# Fitting a minibinder to a GpE family phage tail protein

The starting design was an 89-residue helical minibinder that lay against a largely helical surface of its target, a GpE family phage tail protein from Betaproteobacteria.

Target sequence: MRHIHIRQPRAGDLLGVSIKDLLDIEMGALIQVLPKITTPRIRRSEAEQAPPAALIALGARVANLLIDGLQDAQRTMSDDSLRLPPAVEEAMADIATVFHWPMADLRALTIPELLTWHARARARACPDEQD

Starting binder: MTNKEKLEVLREALDLLIEVAEEMSPEDGELLEELKEKVAKIDDADEAKEAVEEFAEENGSDPALPAYLLLKKVVLAYEAEVEWRERRR

Binder helix 1 set L16, L17, V20 and M24 along the target's A53, A57, R61 and N64, while its E23 formed a salt bridge with R61. Helix 4 ran from binder K73, beside the target's D24 and I25, through A77, A80 and E81 to W84, which rested on target P51 and P52. Binder L65, in a loop, touched target I67.

Every structure and outcome here was computed, and none was measured in an assay. In each round, a script made one or two swaps in the incumbent, the best design so far, and the result was compared with that incumbent.

## The face of helix 4

Round 1 made the swap A80Q, at a binder alanine that sat against target P52. Predicted binding was reduced, and the starting design stayed. The variant could not be placed on the target with confidence, so there were no reliable contacts to explain the loss.

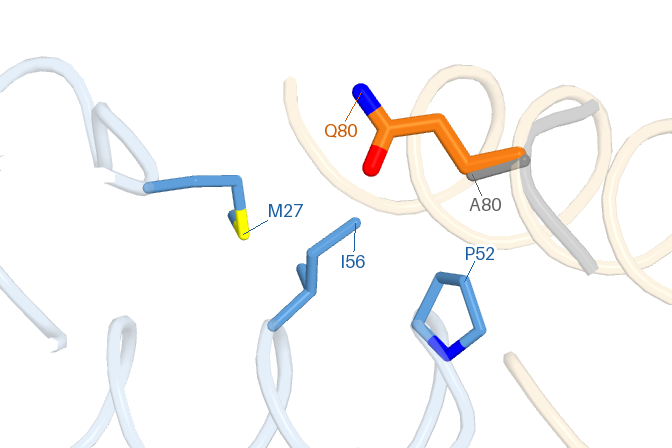
The binder swap A80Q near target M27, P52 and I56, with the old side chain in gray, the new one in orange and target residues in blue. Only one of the repeated predictions is pictured each time, with dashes for its possible hydrogen bonds; only those that persist from model to model count as bonds in the text.

Round 2 combined A64L and K73H. Binder A64 was a loop residue with no steady hold on the target, whereas K73 hydrogen-bonded to the backbone of target D24 and lay against I25. The modelled interaction got weaker, and both swaps were dropped. Again no dependable complex emerged. A histidine may have been too short to stand in for the lysine, but the pair could not be judged separately.

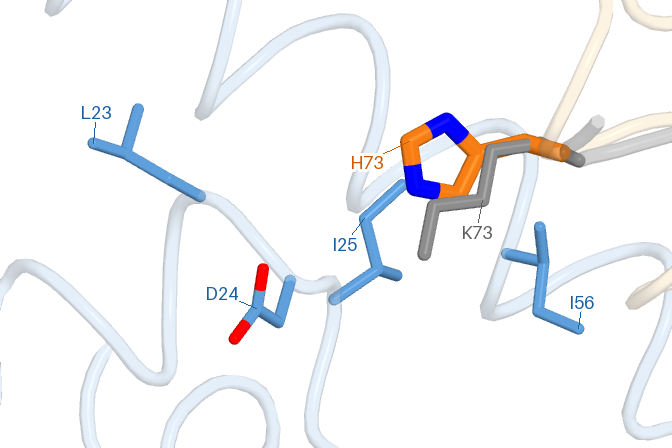
K73H on the binder, shown with target L23, D24, I25 and I56.

## Helix 1 and the target's alanines

Round 3 tried L16G, at a binder leucine that touched target A53. The result was a predicted gain, and this design became the incumbent. G16 made no steady contact, and binder V20 also lost its contact with target A57. Glycine usually destabilizes a helix, and the contacts did not explain the improvement. Perhaps removing the bulky leucine let the helices settle differently on the target.

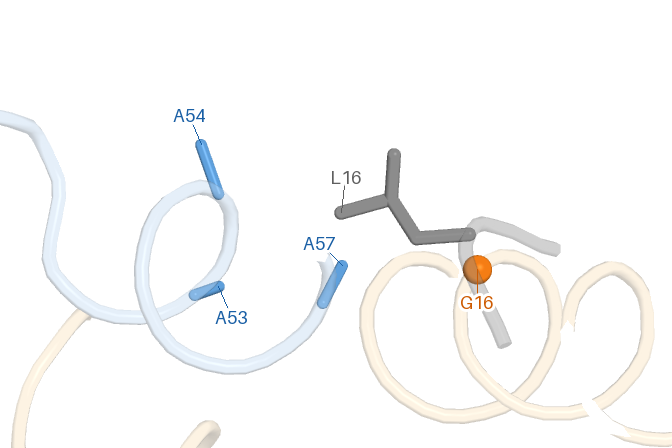
L16G on the binder, beside target A53, A54 and A57.

## Around the target's I25 and I67

Round 4 paired S61A with K73Y. Binder S61 sat in a loop without a lasting target contact, and K73 still met target D24 and I25. Predicted binding was greatly improved, and both swaps were carried forward.

Binder A61 stayed clear of the target. Y73 hydrogen-bonded to the backbone of target L23 and nestled against L23, I25, A60 and A63, while binder W84 lost a contact with target A50. Tyrosine offers a broad ring for nonpolar neighbors and a hydroxyl for a backbone partner, which made it the likelier source of the gain, although neither swap was tested alone.

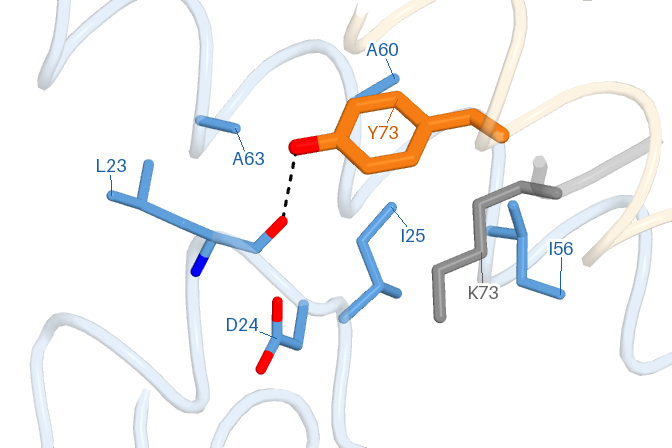
K73Y on the binder, among target L23, D24, I25, I56, A60 and A63.

Round 5 introduced P66A at the start of binder helix 4, where the proline leaned on target I67. A large predicted loss followed, and the swap was discarded. A66 only grazed target N64, and binder Y73 lost its contact with target L23. The proline ring probably supplied both a nonpolar surface for I67 and a rigid helix start that helped position the tyrosine.

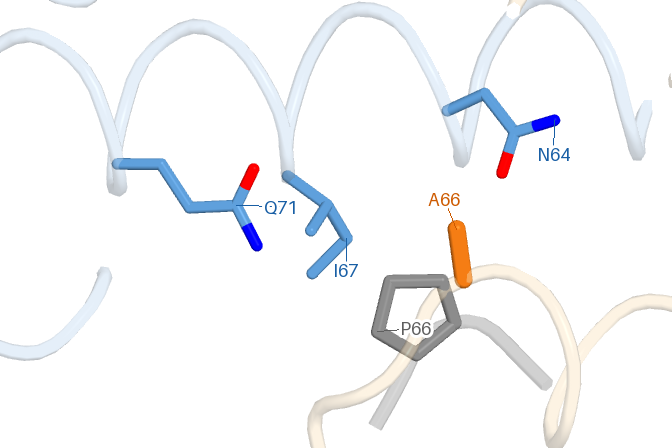
P66A on the binder, with target N64, I67 and Q71.

Round 6 tested M24Y, at a helix 1 methionine that rested on target N64. Predicted binding was essentially unchanged, so the incumbent kept its methionine. Y24 retained the N64 contact and reached target D68, touching it and forming a hydrogen bond. A hydrogen bond on an exposed surface competes with water, which may be why this one brought no clear benefit.

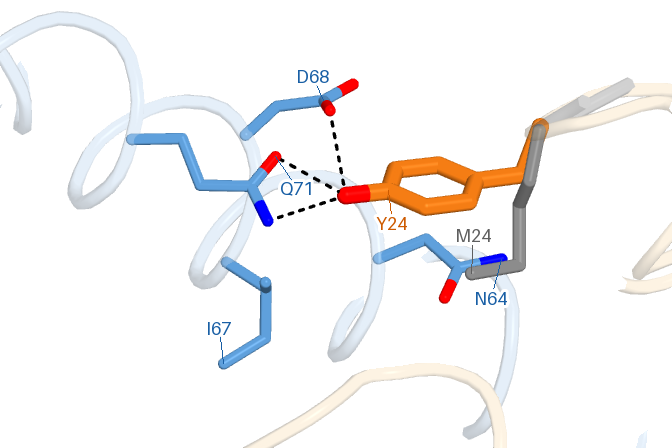
M24Y on the binder, facing target N64, I67, D68 and Q71.

Round 7 brought together P66S and K72M. Binder P66 lay on target I67, and K72 just brushed target D24. The modelled interaction became much weaker, and neither swap was kept. Neither new side chain held a steady contact, and binder Y73 again parted from target L23. The resemblance to P66A pointed toward the missing proline, though K72M could have contributed.

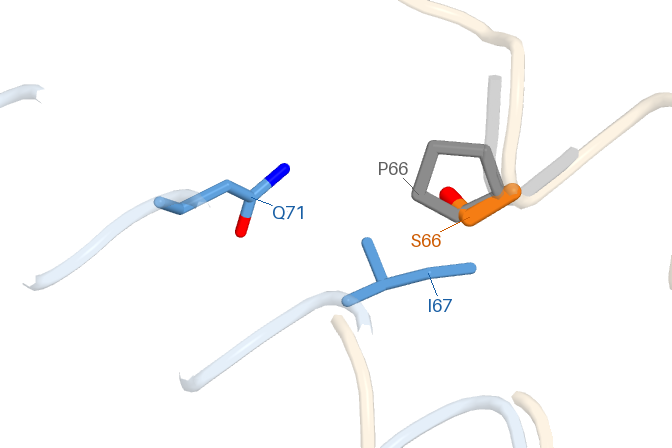
P66S on the binder, near target I67 and Q71.

## The patch around the target's I56

Round 8 made L76R, replacing a helix 4 leucine that pressed against target I56. Predicted binding fell sharply, and the leucine stayed. R76 hydrogen-bonded to the backbones of target D24 and I25, but the I56 contact disappeared, as did the one between binder Y73 and target A63. The new bonds apparently could not repay the cost of putting a charged group where nonpolar surfaces had met.

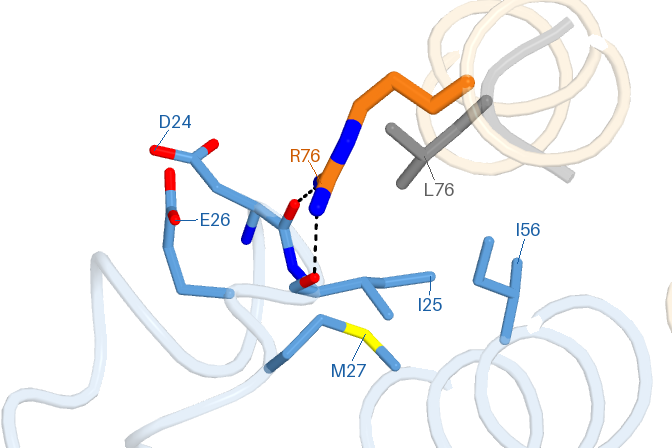
L76R on the binder, with target D24, I25, E26, M27 and I56.

Round 9 coupled V20I with L76H. Binder V20 now sat against target A60 and R61, and L76 against I56. This gave a large predicted loss, leaving the incumbent in place. The binder's position on the target became uncertain. A polar histidine may have suited the I56 patch poorly, or the larger isoleucine may have crowded helix 1, but the round could not distinguish these possibilities.

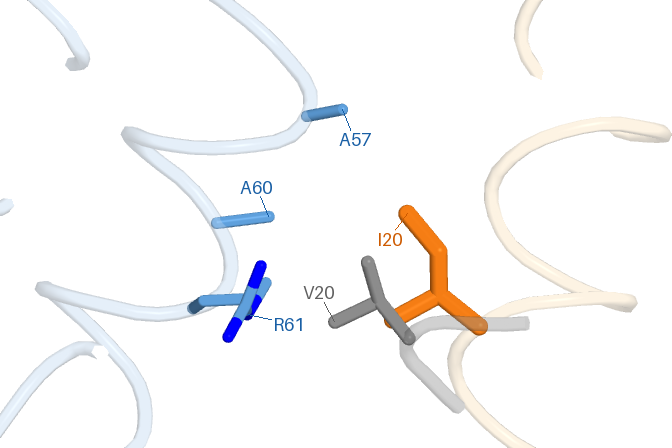
V20I on the binder, opposite target A57, A60 and R61.

Round 10 combined A77V and W84K. Binder A77 fitted against target A53 and I56, and W84 covered target P51 and P52. Predicted binding was greatly reduced, and both swaps were set aside. No trustworthy arrangement of the complex was found. Valine adds branching in what may be a tight space, and lysine lacks the flat ring that pairs well with prolines, so either could have been responsible.

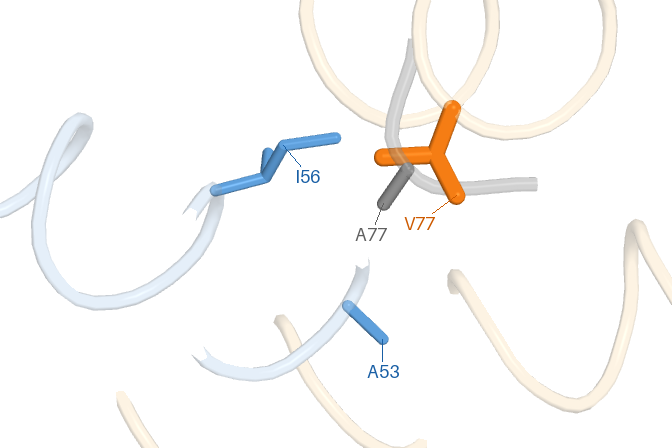
A77V on the binder, next to target A53 and I56.

## Along the target's N64 to Q71

Round 11 tried M24R, at the binder methionine that still touched target N64. The modelled interaction got stronger, and R24 joined the incumbent. The arginine kept the N64 contact, formed a salt bridge with target D68 and hydrogen-bonded to target Q71. Binder V20 also regained target A57. Tyrosine had reached D68 without a clear benefit, so arginine's complementary charge and its reach to Q71 plausibly made the difference.

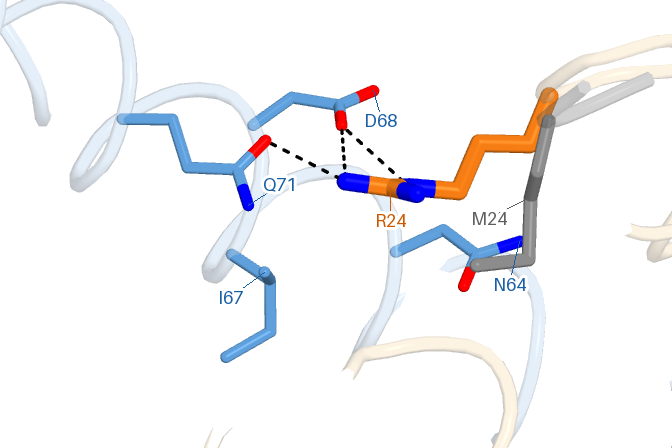
M24R on the binder, alongside target N64, I67, D68 and Q71.

Round 12 repeated P66A in the new incumbent, whose proline still met target I67. Predicted binding dropped steeply, and the proline was retained. A66 made only glancing contact with target N64 and I67. This time no loss was seen at binder Y73, suggesting that the proline mattered in its own right, beyond any support it gave the tyrosine.

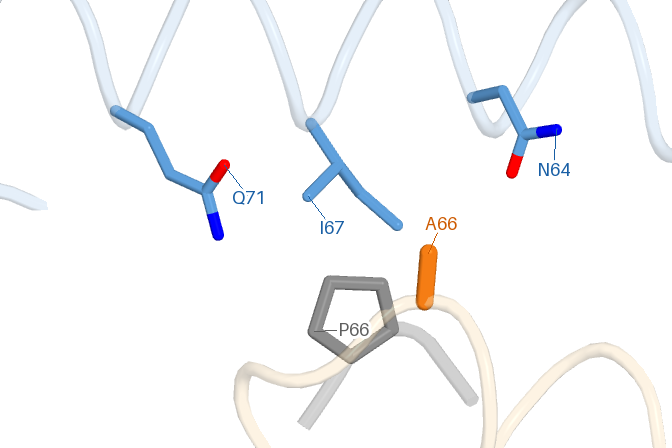
The binder swap P66A, shown against target N64, I67 and Q71.

## The target's L23 site and its neighbors

Round 13 made Y73V. The binder's tyrosine had hydrogen-bonded to the backbone of target L23 and contacted L23, I25, A60 and A63. The outcome was a large predicted loss, so Y73 remained. Valine reached only I25, and binder P66 and L69 both came away from target I67. Nonpolar character alone was evidently insufficient here. The tyrosine's length, ring and hydroxyl seemed to help seat this whole end of helix 4.

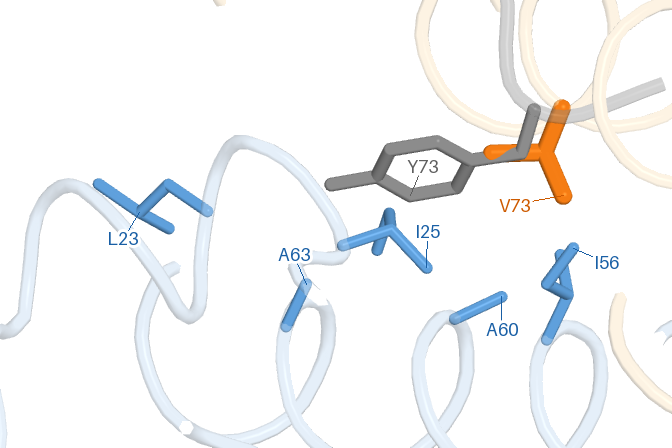
Y73V on the binder, with target L23, I25, I56, A60 and A63.

Round 14 paired R24Y with P66A. Binder R24 engaged target N64, D68 and Q71, while P66 rested on I67. The modelled interaction was far weaker, and the incumbent stood. The prediction did not settle on a reliable binding position. P66A alone had already been costly, and giving up the arginine's salt bridge may have added to the damage.

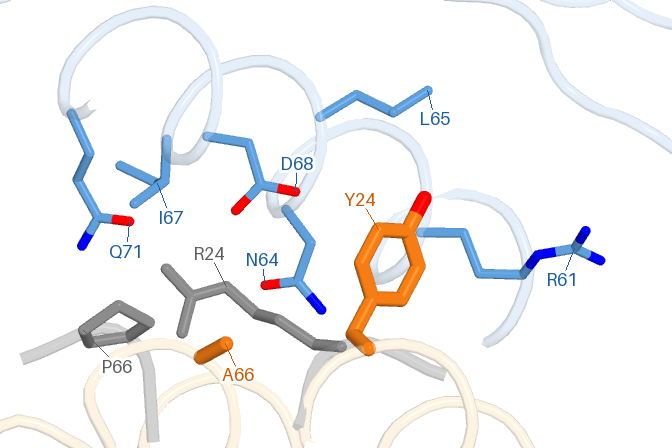
R24Y and P66A on the binder, with target R61, N64, L65, I67, D68 and Q71.

## From the target's P52 to I56

Round 15 tested E81D, at a binder glutamate that touched target A53 and hydrogen-bonded to its backbone. Predicted binding was reduced, and the glutamate was kept. D81 made the same contacts, so these did not account for the loss. Aspartate is shorter and less comfortable in a helix, and it may have held the bond at some cost in geometry.

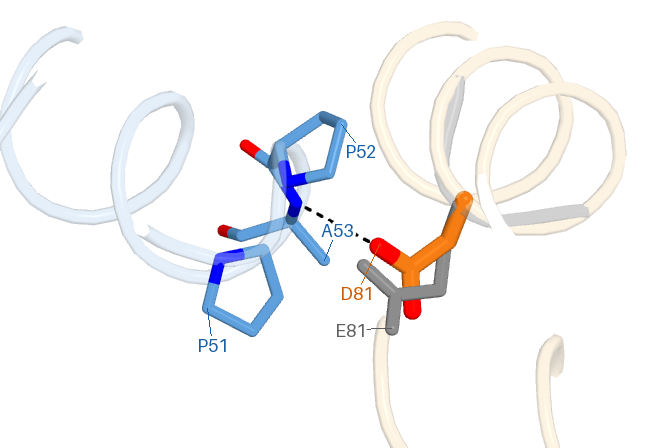
E81D on the binder, beside target P51, P52 and A53.

Round 16 combined E50K and A80Q. Binder E50, in helix 3, had no stable target contact, and A80 touched target P52. Predicted binding stayed about level, and neither swap was adopted. K50 remained off the interface, while Q80 contacted both P52 and I56 on the target, with no evident net benefit.

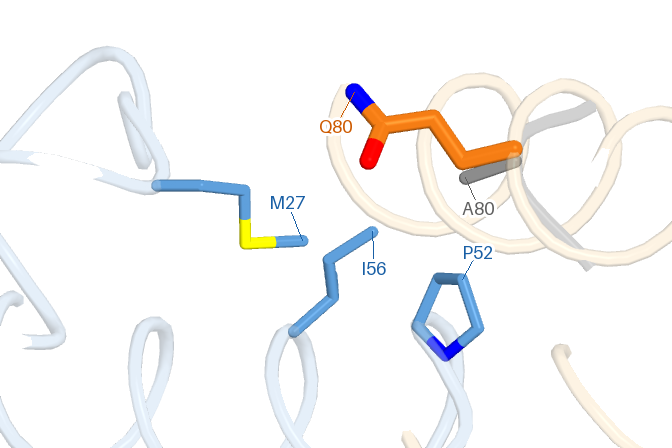
A80Q on the binder, near target M27, P52 and I56.

Round 17 applied A80Q by itself, again replacing the binder alanine beside target P52. The modelled interaction hardly changed, and the incumbent kept A80. Glutamine once more reached P52 and I56, so E50K was unlikely to have masked a gain. The same swap had brought a predicted loss in the starting design, which suggested that tolerance here depended on the rest of the binder.

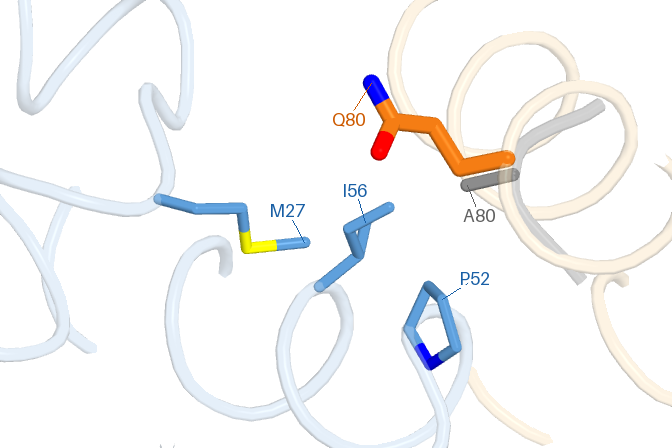
The binder swap A80Q, with target M27, P52 and I56 drawn around it.

Round 18 returned to L76R, with the binder's leucine now touching both I25 and I56 on the target. This was a predicted loss, milder than in round 8, and the swap was not kept. R76 again exchanged nonpolar contact for hydrogen bonds to the backbones of target D24 and I25. In both backgrounds, the site appeared to prefer a hydrophobic side chain.

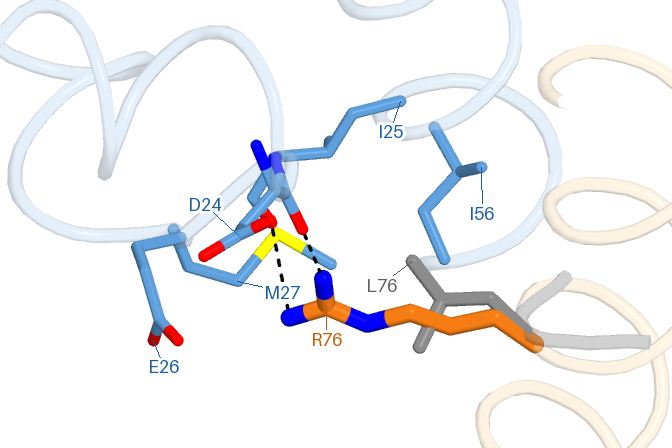
The binder swap L76R, shown with target D24, I25, E26, M27 and I56.

## What this target wants from a binder

The best design overall came from round 11 and carried L16G, M24R, S61A and K73Y. Its predicted binding was far stronger than that of the starting design, and its interface was modelled with confidence.

Final binder: MTNKEKLEVLREALDGLIEVAEERSPEDGELLEELKEKVAKIDDADEAKEAVEEFAEENGADPALPAYLLLKYVVLAYEAEVEWRERRR

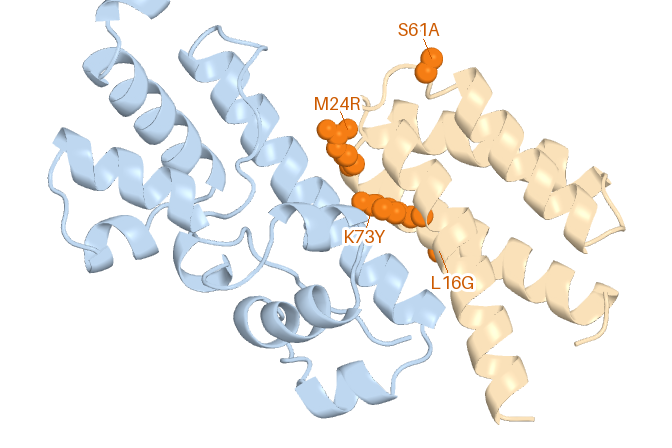
The whole final complex, with the target in pale blue, the binder in pale orange and the side chains that differ from the start as orange spheres.

The predictions favored a nonpolar core on binder helix 4: tyrosine at 73 to span target L23, I25, A60 and A63 and bond to the L23 backbone, proline at 66 against target I67, and leucine at 76 against target I25 and I56. Binder L69 also supported I67. Farther along, glutamate at 81 suited the target's A53 backbone better than aspartate, and alanine sufficed at 80. Binder A77 and W84 sat against target A53 and I56 and the target's P51 and P52, respectively, but were only changed together.

On helix 1, the predictions favored a long, positively charged side chain at 24, reaching target D68 and Q71, and glycine over leucine at 16, for reasons that remained unclear. Binder V20 lay along target A57, A60 and R61, and E23 kept its salt bridge with R61, though neither was tested alone.

The changes to avoid, by these predictions, were replacing the binder's proline at 66, shrinking the tyrosine at 73 and putting a charge at 76. Extra contacts did not guarantee a predicted gain, and polar side chains fared best where they met a complementary partner and left the nonpolar core intact.